# Nanobody design against a putative oxidoreductase from Pseudomonadota

Target sequence: MQETKTGGAVVNISSTSAVSGDGPAHYCASKAALMGLTRGMAKELAPQGIRVNTLVPGPTNTPMMQGIPQEWADAIIKGVPMGRMAEPDDIAKVAVFLASDDSGFVTGQNVAVNGGSAFL

Starting nanobody (numbered sequentially, not by an antibody scheme): QVQLQESGGGLVQAGGSLRLSCAASGIISSNKIMAWYRQTPGKQRERIAIILLDGSTKYVDSVKGRFTISRDDAKNTMYLQMNSLIPEDTAVYYCNLNQLYDYYYSEFWGRGTQVTVSS

The predicted pose of the binder on its target:
């Protein structure tokens, strides 16, 4: 998942590591910086009708993750209340929502999509 | 960057014990999977013991009941206690660490330590 610009909407891609500290320090710092950037850009660009939000995915069954041993996947899933990893489409649907007029009053926010594995 | 260094290998008589250590340096997250592998000449590297994200452990049948994997997160060190050693346990033992992120992982290997079990 990557940063997306669509007319009047920007979607930055972060990680729960930004708030939890679960990850190498430089990774946590970079992901937290995106959340700060989101807030600053949202305030700056709001008068122009441009919204800026951060999408915060949880464990996701990307092509790289699809090749992991089942026991790794099982251990990850134990931390997910909804009982599975997200599929890329689960994340993409929220990215589309944040990029569309359906989220027209949502700006500056961190939107977690993680099946209940972390709360912001 | 994460670096792994094994220690504790050496020569031991059959029936003996060894404790292998794997010291990890660098920035290591709690979202990690740690394992021991071994390799004999002419064979593929075999995973023999693993600690999963939830702390559970798994072993291949050939070492089950004889080997115990553990870790000390305060020291960033993983251990393999090897009891009732047999000549077939002779191999190079490798430490393996995978750091998991939400949608990818990074894999690290140690250089290996030789274990030789004499009959």
């Amino acid at each position: 998942m990557q940063e997306t610009k669509t007319g009047g909407a920007v979607v930055n891609i972060s990680s729960t590591s930004a708030v939890s500290g679960d990850g190498p320090a430089h990774y946590c710092a970079s992901k937290a910086a995106l959340m700060g950037l989101t807030r600053g850009m949202a305030k700056e660009l709001a008068p122009q009708g441009i919204r800026v939000n951060t999408l915060v995915p949880g464990p996701t069954n990307t092509p790289m993750m699809q090749g992991i041993p089942q026991e790794w996947a099982d251990a990850i899933i134990k931390g997910v209340p909804m009982g599975r990893m997200a599929e890329p489409d689960d994340i993409a649907k929220v990215a589309v929502f944040l990029a569309s007029d359906d989220s027209g009053f949502v700006t500056g926010q961190n939107v977690a999509v993680n099946g209940g594995s972390a709360f912001l | 960057q994460v670096q792994l260094q094994e220690s504790g290998g050496g020569l031991v008589q059959a029936g003996g014990s060894l404790r292998l250590s794997c010291a990890a340096s660098g920035i290591i997250s709690s979202n990690k999977i740690m394992a021991w592998y071994r390799q004999t000449p002419g064979k593929q590297r075999e995973r023999i013991a693993i600690i999963l994200l939830d702390g559970s452990t798994k072993y291949v049948d050939s070492v089950k009941g004889r080997f115990t994997i553990s870790r000390d997160d305060a020291k960033n060190t993983m251990y393999l206690q090897m009891n009732s050693l047999i000549p077939e346990d002779t191999a190079v033992y490798y430490c393996n660490l995978n750091q998991l992120y939400d949608y990818y992982y990074s894999e690290f290997w140690g250089r290996g330590t030789q274990v030789t079990v004499s009959s």

Every structure and binding outcome here was computed, and none was measured.

## 1. Candidate p.Tyr101Glu

Tyr101, in the binder's CDR3, lay against Pro24 and Tyr27 of the target. With p.Tyr101Glu, the design ranked far lower than the starting nanobody, which remained the current lead. No reliable pose emerged. A carboxylate was probably costly to bury beside these two rings.

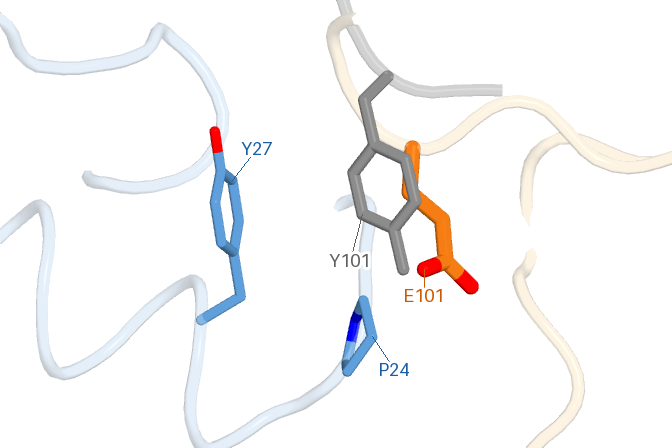
The p.Tyr101Glu swap near target Pro24 and Tyr27, with the old side chain gray, the new one orange and target residues blue. In every panel, a dashed line is a polar contact in that particular model; some don't hold up in repeat predictions, and the text doesn't count them.

## 2. Candidate p.Tyr105Arg

The swap p.Tyr105Arg replaced a CDR3 ring that rested on the target's Met64, Ile68 and Trp72. Predicted affinity decreased, and the swap was dropped. The complex could not be placed with confidence. A flexible, charged side chain likely suited this hydrophobic patch less well than tyrosine.

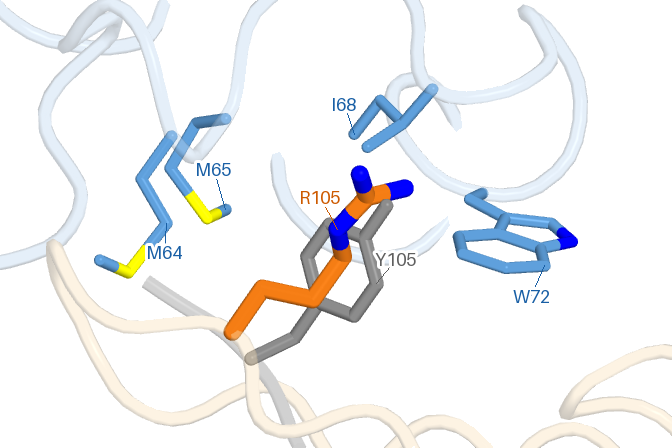
The p.Tyr105Arg swap with target Met64, Met65, Ile68 and Trp72.

## 3. Candidate p.Asp102Asn

Asp102 of CDR3 hydrogen-bonded to target Ser15, touched Pro57 and Gly58, and shared a backbone hydrogen bond with Thr60. The p.Asp102Asn candidate was far inferior by the score and was set aside. Its pose was uncertain. Asparagine keeps nearly the same shape, so the site may depend on the negative charge or on having both oxygens available as acceptors.

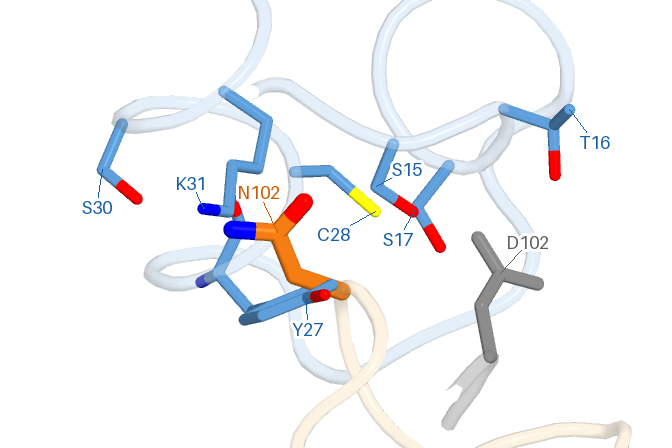
The p.Asp102Asn swap, laid onto the earlier pose, near target Ser15, Thr16, Ser17, Tyr27 and Lys31.

## 4. Candidate p.Gln99Tyr + p.Asp102Leu + p.Tyr104Leu

All three swaps fell in CDR3, where Gln99 grazed target Pro24, Asp102 bonded to Ser15 and Thr60, and Tyr104 leaned on Tyr27. The candidate was predicted to bind more weakly, so the starting design stayed. No dependable pose was found. Losing the Asp102 carboxylate again could account for this, although the effects were not separable.

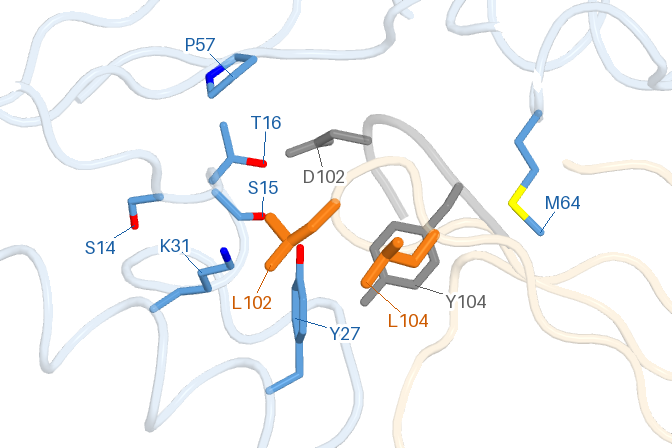
The p.Asp102Leu + p.Tyr104Leu swaps, laid onto the earlier pose, near target Ser15, Tyr27, Lys31 and Pro57.

## 5. Candidate p.Leu53Trp

In CDR2, Leu53 sat against Ala75 and Ile76 on a target helix. Predicted affinity increased with p.Leu53Trp, and this candidate became the current lead. Tryptophan kept the same partners, and its broad ring probably covered their nonpolar surface more fully. The gain came even though binder Asp54 stopped packing against target Lys78 and binder Tyr103 lost its hydrogen bond to target Lys31.

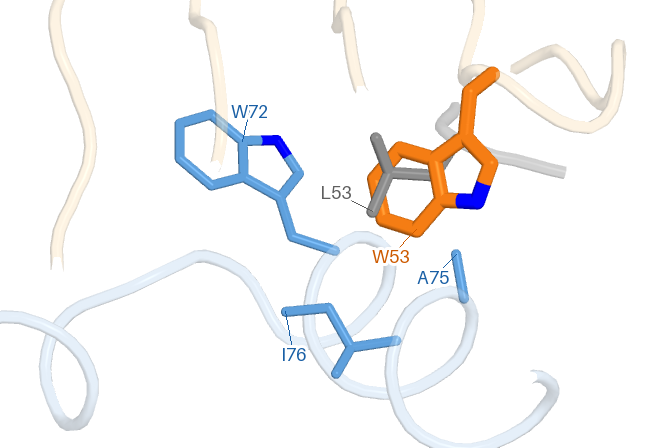
The p.Leu53Trp swap with target Trp72, Ala75 and Ile76.

## 6. Candidate p.Tyr101Gln

In the current lead, Tyr101 touched the target's Gly23, Pro24 and Tyr27. The p.Tyr101Gln candidate ranked far lower and was not kept. It had no trustworthy pose. In this sequence context, a neutral amide apparently could not make up for the lost ring packing.

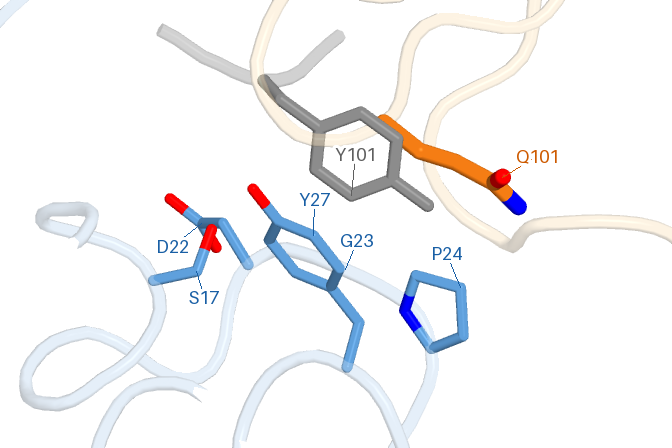
The p.Tyr101Gln swap near target Ser17, Gly23, Pro24 and Tyr27.

## 7. Candidate p.Lys32Ser + p.Leu100Met + p.Tyr101Gln

Lys32 of CDR1 had no consistent target partner. In CDR3, Leu100 met target Trp72 and Ile76, while Tyr101 covered Gly23, Pro24 and Tyr27. The combination was predicted to bind much more weakly and was discarded, with its pose unresolved. Since p.Tyr101Gln alone had caused a large drop on the same lead, little could be learned about the other two swaps.

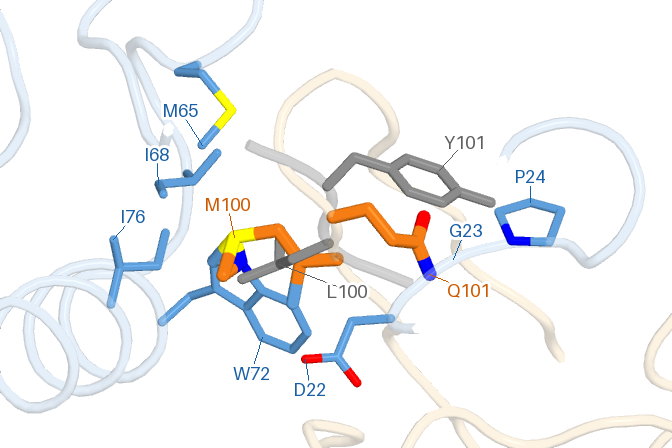
The p.Leu100Met + p.Tyr101Gln swaps near target Pro24, Met65, Ile68, Trp72 and Ile76.

## 8. Candidate p.Ser29Leu

Ser29 of CDR1 lay against the target loop at Asp22 and Gly23. By the score, p.Ser29Leu was inferior, and serine stayed.

The pose shifted, leaving leucine without a steady partner. Binder Ile27 left target Pro24, binder Ser30 lost its hydrogen bond to Asp22, and binder Trp53 traded Ile76 for Trp72. New contacts from binder Leu100 to Met65 and Asp102 to Tyr27 evidently did not compensate. Leucine may have been too bulky for the close approach to this loop.

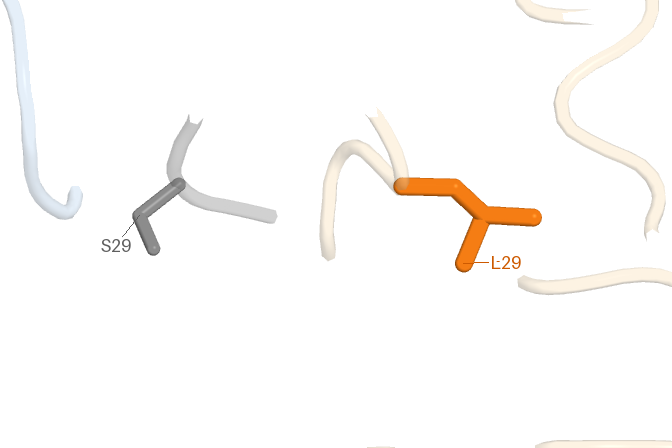
The p.Ser29Leu swap, with the old binder laid onto the new pose and no target residue near enough to be drawn.

## 9. Candidate p.Ile50Arg

Ile50 in CDR2 only brushed the target's Glu71 and Trp72. Predicted affinity decreased with p.Ile50Arg, leaving the current lead unchanged. Arginine did pack against Glu71 and form a salt bridge with it, but binder Leu52 lost Glu71 and binder Tyr101 lost Tyr27. The starting design already paired Glu71 with framework Arg47, so another arginine may have added little while disturbing useful packing.

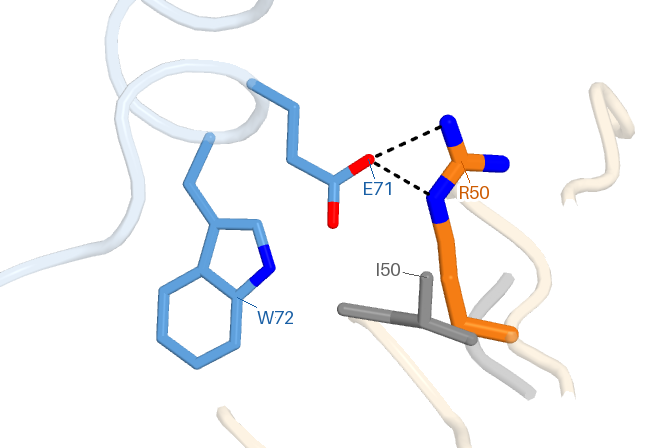
The p.Ile50Arg swap with target Glu71 and Trp72.

## 10. Candidate p.Asn31Lys + p.Gln99Arg + p.Tyr101Gln

Asn31 of CDR1 made slight contact with target Asp22, as Gln99 did with Pro24, while Tyr101 rested on Gly23, Pro24 and Tyr27. This candidate was predicted to bind more tightly, and all three swaps entered the current lead.

Binder Lys31 still only skimmed Asp22, but Arg99 settled against Pro24 and Gln101 hydrogen-bonded to Ser17. Binder Ser30 added a backbone bond to Asp22, Leu52 reached Trp72, and Leu100 moved from Trp72 to Met65. Binder Asp102 lost a bond to the Thr16 backbone.

Because p.Tyr101Gln had ranked far lower alone, one or both companion swaps must have changed the balance. Arg99 may have taken over the packing on Pro24, freeing position 101 for a polar role.

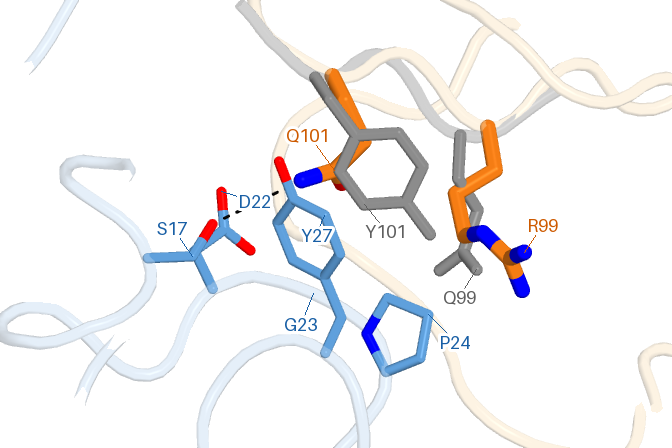
The p.Gln99Arg + p.Tyr101Gln swaps with target Ser17, Asp22, Pro24 and Tyr27.

## 11. Candidate p.Arg99Gly + p.Tyr103Phe + p.Tyr105Gly

Within CDR3, Arg99 touched target Pro24, Tyr103 touched Pro57 and made a backbone hydrogen bond with Thr62, and Tyr105 covered Met64, Ile68 and Trp72. The candidate ranked far lower and was dropped. No convincing pose remained. The two glycines removed packing surface and probably loosened the loop, while the effect of losing the Tyr103 hydroxyl could not be isolated.

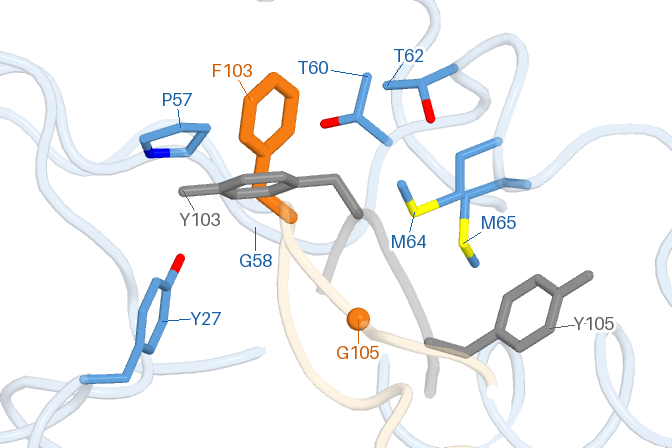
The p.Tyr103Phe + p.Tyr105Gly swaps near target Pro57, Thr62, Met64 and Met65.

## 12. Candidate p.Lys32Ser

Binder Lys32 still had no steady contact with the target. With p.Lys32Ser alone, predicted affinity decreased sharply, and lysine was retained. The pose became uncertain. Interface contacts did not explain this result, though the lysine may have helped shape the binder's own loops.

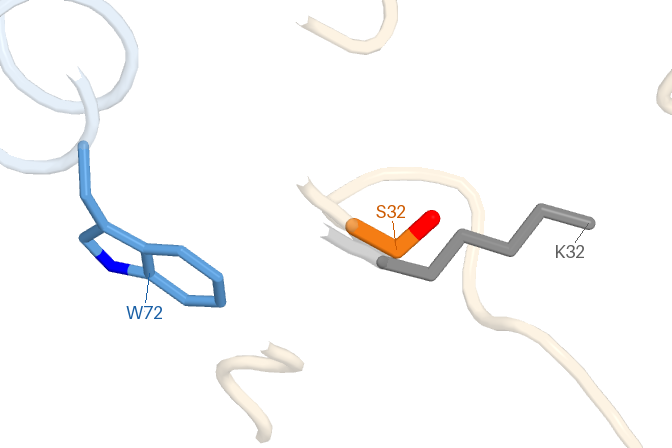
The p.Lys32Ser swap near target Trp72.

## 13. Candidate p.Asn98Ile + p.Gln101Val + p.Tyr105Met

In CDR3, Asn98 lay against target Trp72, Gln101 bonded to Ser17, and Tyr105 spanned Met64, Ile68 and Trp72. The candidate was far inferior by the score, and the current lead held.

Ile98 stayed on Trp72, Val101 touched Tyr27 instead of Ser17, and Met105 met Met64, Met65 and Ile68 but not Trp72. Binder Arg47, Ile50 and Asp102 gained contacts, while binder Ile27 and Leu52 lost theirs. Giving up the Ser17 bond and the ring against Trp72 may both have contributed.

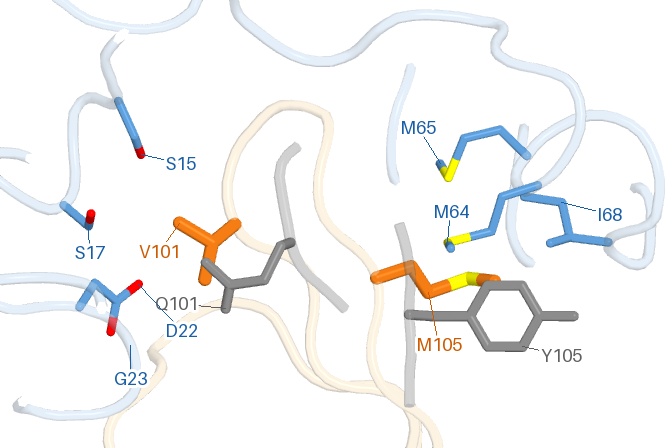
The p.Gln101Val + p.Tyr105Met swaps with target Ser17, Met64, Met65 and Ile68.

## 14. Candidate p.Leu100Met + p.Tyr104Arg

Leu100 of CDR3 touched the target's Met65 and Ile76, and Tyr104 rested on Tyr27. The pair of swaps ranked higher, and both were carried forward in the current lead.

The pose shifted, with Met100 reaching Met65, Ile68, Trp72 and Ile76, and Arg104 keeping the contact with Tyr27. Binder Lys31 and Trp53 now packed against Trp72, and Asn98 hydrogen-bonded to it. Binder Ile27 and Ser30 released Pro24 and Asp22.

Flexible methionine plausibly fitted the hydrophobic cluster better than branched leucine, and arginine's flat, charged end can lie favorably against an aromatic ring. Neither swap was tested alone, so the credit belonged to the pair.

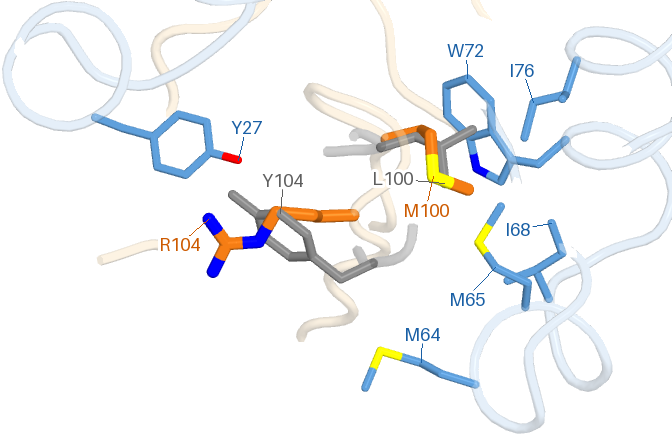
The p.Leu100Met + p.Tyr104Arg swaps with target Tyr27, Met65, Ile68, Trp72 and Ile76.

## 15. Candidate p.Tyr103Leu

Binder Tyr103 now stretched across target Gly58, Pro59 and Ile76. The p.Tyr103Leu candidate was predicted to bind more weakly and was not adopted. Leucine kept Gly58 and Pro59 but missed Ile76, suggesting that tyrosine's length helped bridge the target's loop and helix.

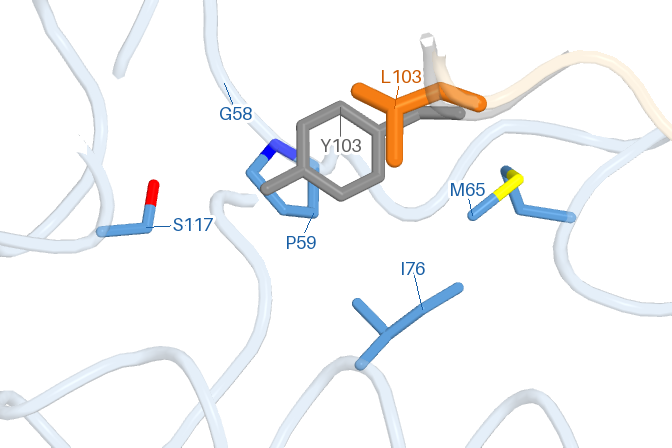
The p.Tyr103Leu swap with target Gly58, Pro59, Met65 and Ile76.

## 16. Candidate p.Trp53Leu + p.Asn98Gln

Trp53 in CDR2 covered target Trp72 and Ala75, and Asn98 in CDR3 hydrogen-bonded to Trp72. Predicted affinity decreased, so neither swap was kept.

Leu53 touched only Trp72, while Gln98 preserved the hydrogen bond and added packing. Binder Tyr103 gained Met65, but binder Lys58 lost its salt bridge to Glu71, Met100 lost Ile76, and Asp102 lost its packing on Ser17. The result agreed with the earlier preference for tryptophan at 53, although the longer amide at 98 may have shared responsibility.

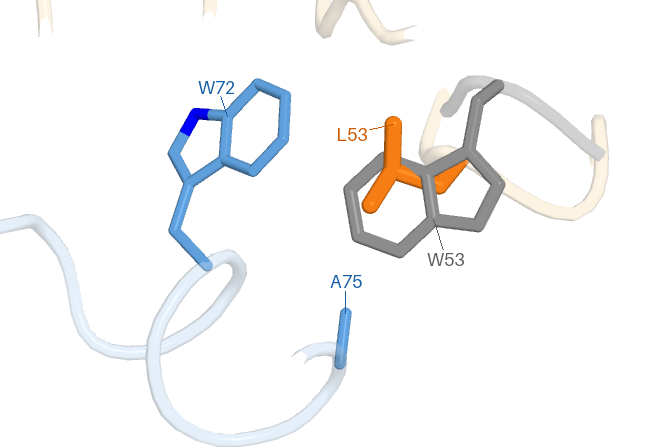
The p.Trp53Leu swap, with the old binder laid onto the new pose, near target Trp72 and Ala75.

## 17. Candidate p.Tyr105Lys

Binder Tyr105 sat against Ile68, Pro69 and Trp72 of the target. With p.Tyr105Lys the design ranked far lower, and tyrosine stayed.

Lysine held only Trp72. Binder Lys31 and Trp53 both left Trp72, and the salt bridge from binder Lys58 to Glu71 broke, although Ser30 regained Asp22 and Trp53 regained Ile76. A narrow, charged chain seemed unable to replace the ring's broad contact.

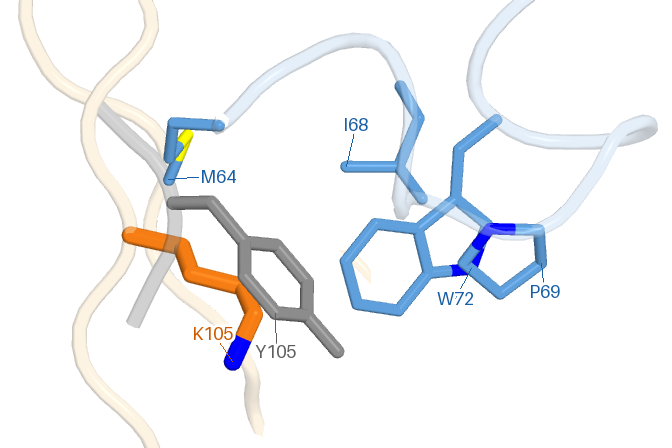
The p.Tyr105Lys swap with target Met64, Ile68, Pro69 and Trp72.

## 18. Candidate p.Tyr105Trp

The swap p.Tyr105Trp enlarged the binder ring that touched target Ile68, Pro69 and Trp72. This candidate was predicted to bind much more weakly and was set aside. It yielded no reliable pose. Aromatic character was evidently not enough, and the site may have needed tyrosine's particular size or its hydroxyl.

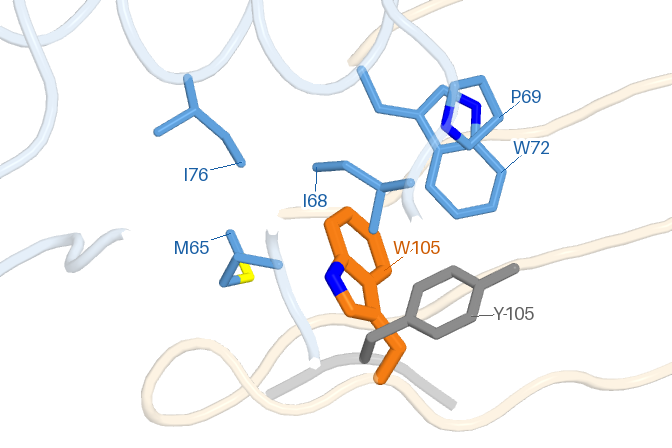
The p.Tyr105Trp swap near target Ile68, Pro69 and Trp72.

## 19. Candidate p.Met100Leu + p.Tyr105Ile

Binder Met100 contacted target Met65, Ile68, Trp72 and Ile76, while Tyr105 lay on Ile68, Pro69 and Trp72. By the score the candidate was far inferior, and the current lead stood. Its placement was uncertain. Both new residues were hydrophobic but branched, so shape probably mattered, though neither could be blamed alone.

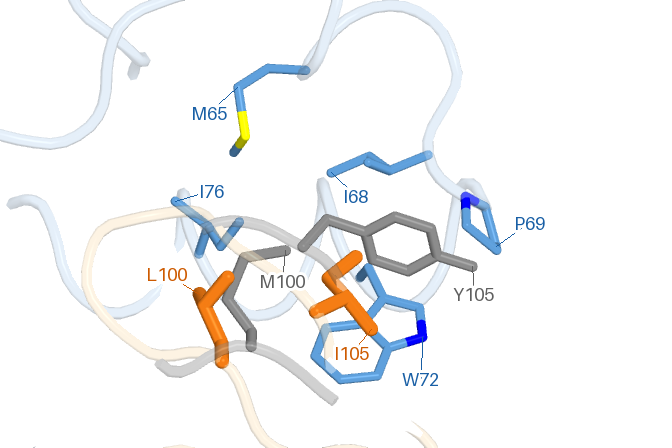
The p.Met100Leu + p.Tyr105Ile swaps near target Met65, Ile68, Pro69, Trp72 and Ile76.

## The final design and what the predictions favor

Candidate 14 was the best overall, carrying p.Asn31Lys + p.Leu53Trp + p.Gln99Arg + p.Leu100Met + p.Tyr101Gln + p.Tyr104Arg. It ranked far higher than the starting nanobody, and its predicted interface was moderately confident.

Final sequence: QVQLQESGGGLVQAGGSLRLSCAASGIISSKKIMAWYRQTPGKQRERIAIILWDGSTKYVDSVKGRFTISRDDAKNTMYLQMNSLIPEDTAVYYCNLNRMQDYRYSEFWGRGTQVTVSS

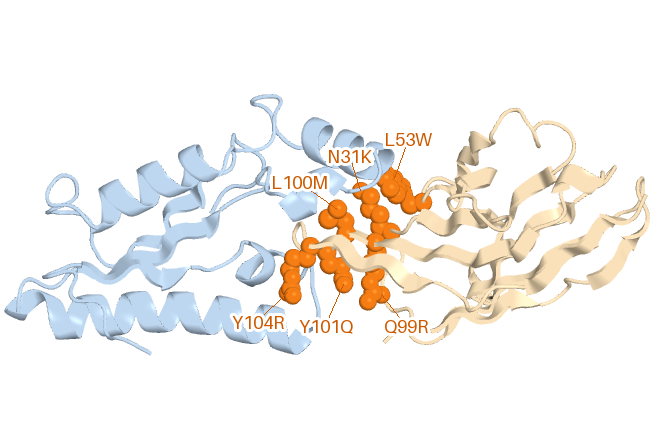
The whole final complex, with the target pale blue, the binder pale orange and side chains that differ from the start as orange spheres.

The predictions favored close coverage of the hydrophobic surface around target Trp72, including Met65, Ile68, Pro69, Ala75 and Ile76. On the binder, this meant a broad tryptophan at 53, a flexible methionine at 100 (gained together with Arg104), and tyrosine at 105, where every candidate with a replacement ranked lower. Binder Tyr103 linked Ile76 to Gly58 and Pro59, while Lys31, Ile33 and the hydrogen-bonding Asn98 also met Trp72.

At the polar sites, the predictions favored aspartate at binder position 102, which bonded to target Ser15, Tyr27 and, through a backbone bond, Asp22. Binder Arg104 lay against Tyr27. Target Glu71 paired with binder Arg47 and Lys58, flanked by nonpolar Ile50 and Leu52.

The predictions argued against neutralizing Asp102, replacing Tyr105, shortening Tyr103 to leucine, or putting leucine at 29, arginine at 50 or glutamate at 101. They also disfavored trimming Lys32 to serine, despite its lack of steady target contact. Glutamine at 101 was favored only in the company of Lys31 and Arg99, so it should be treated as part of that set.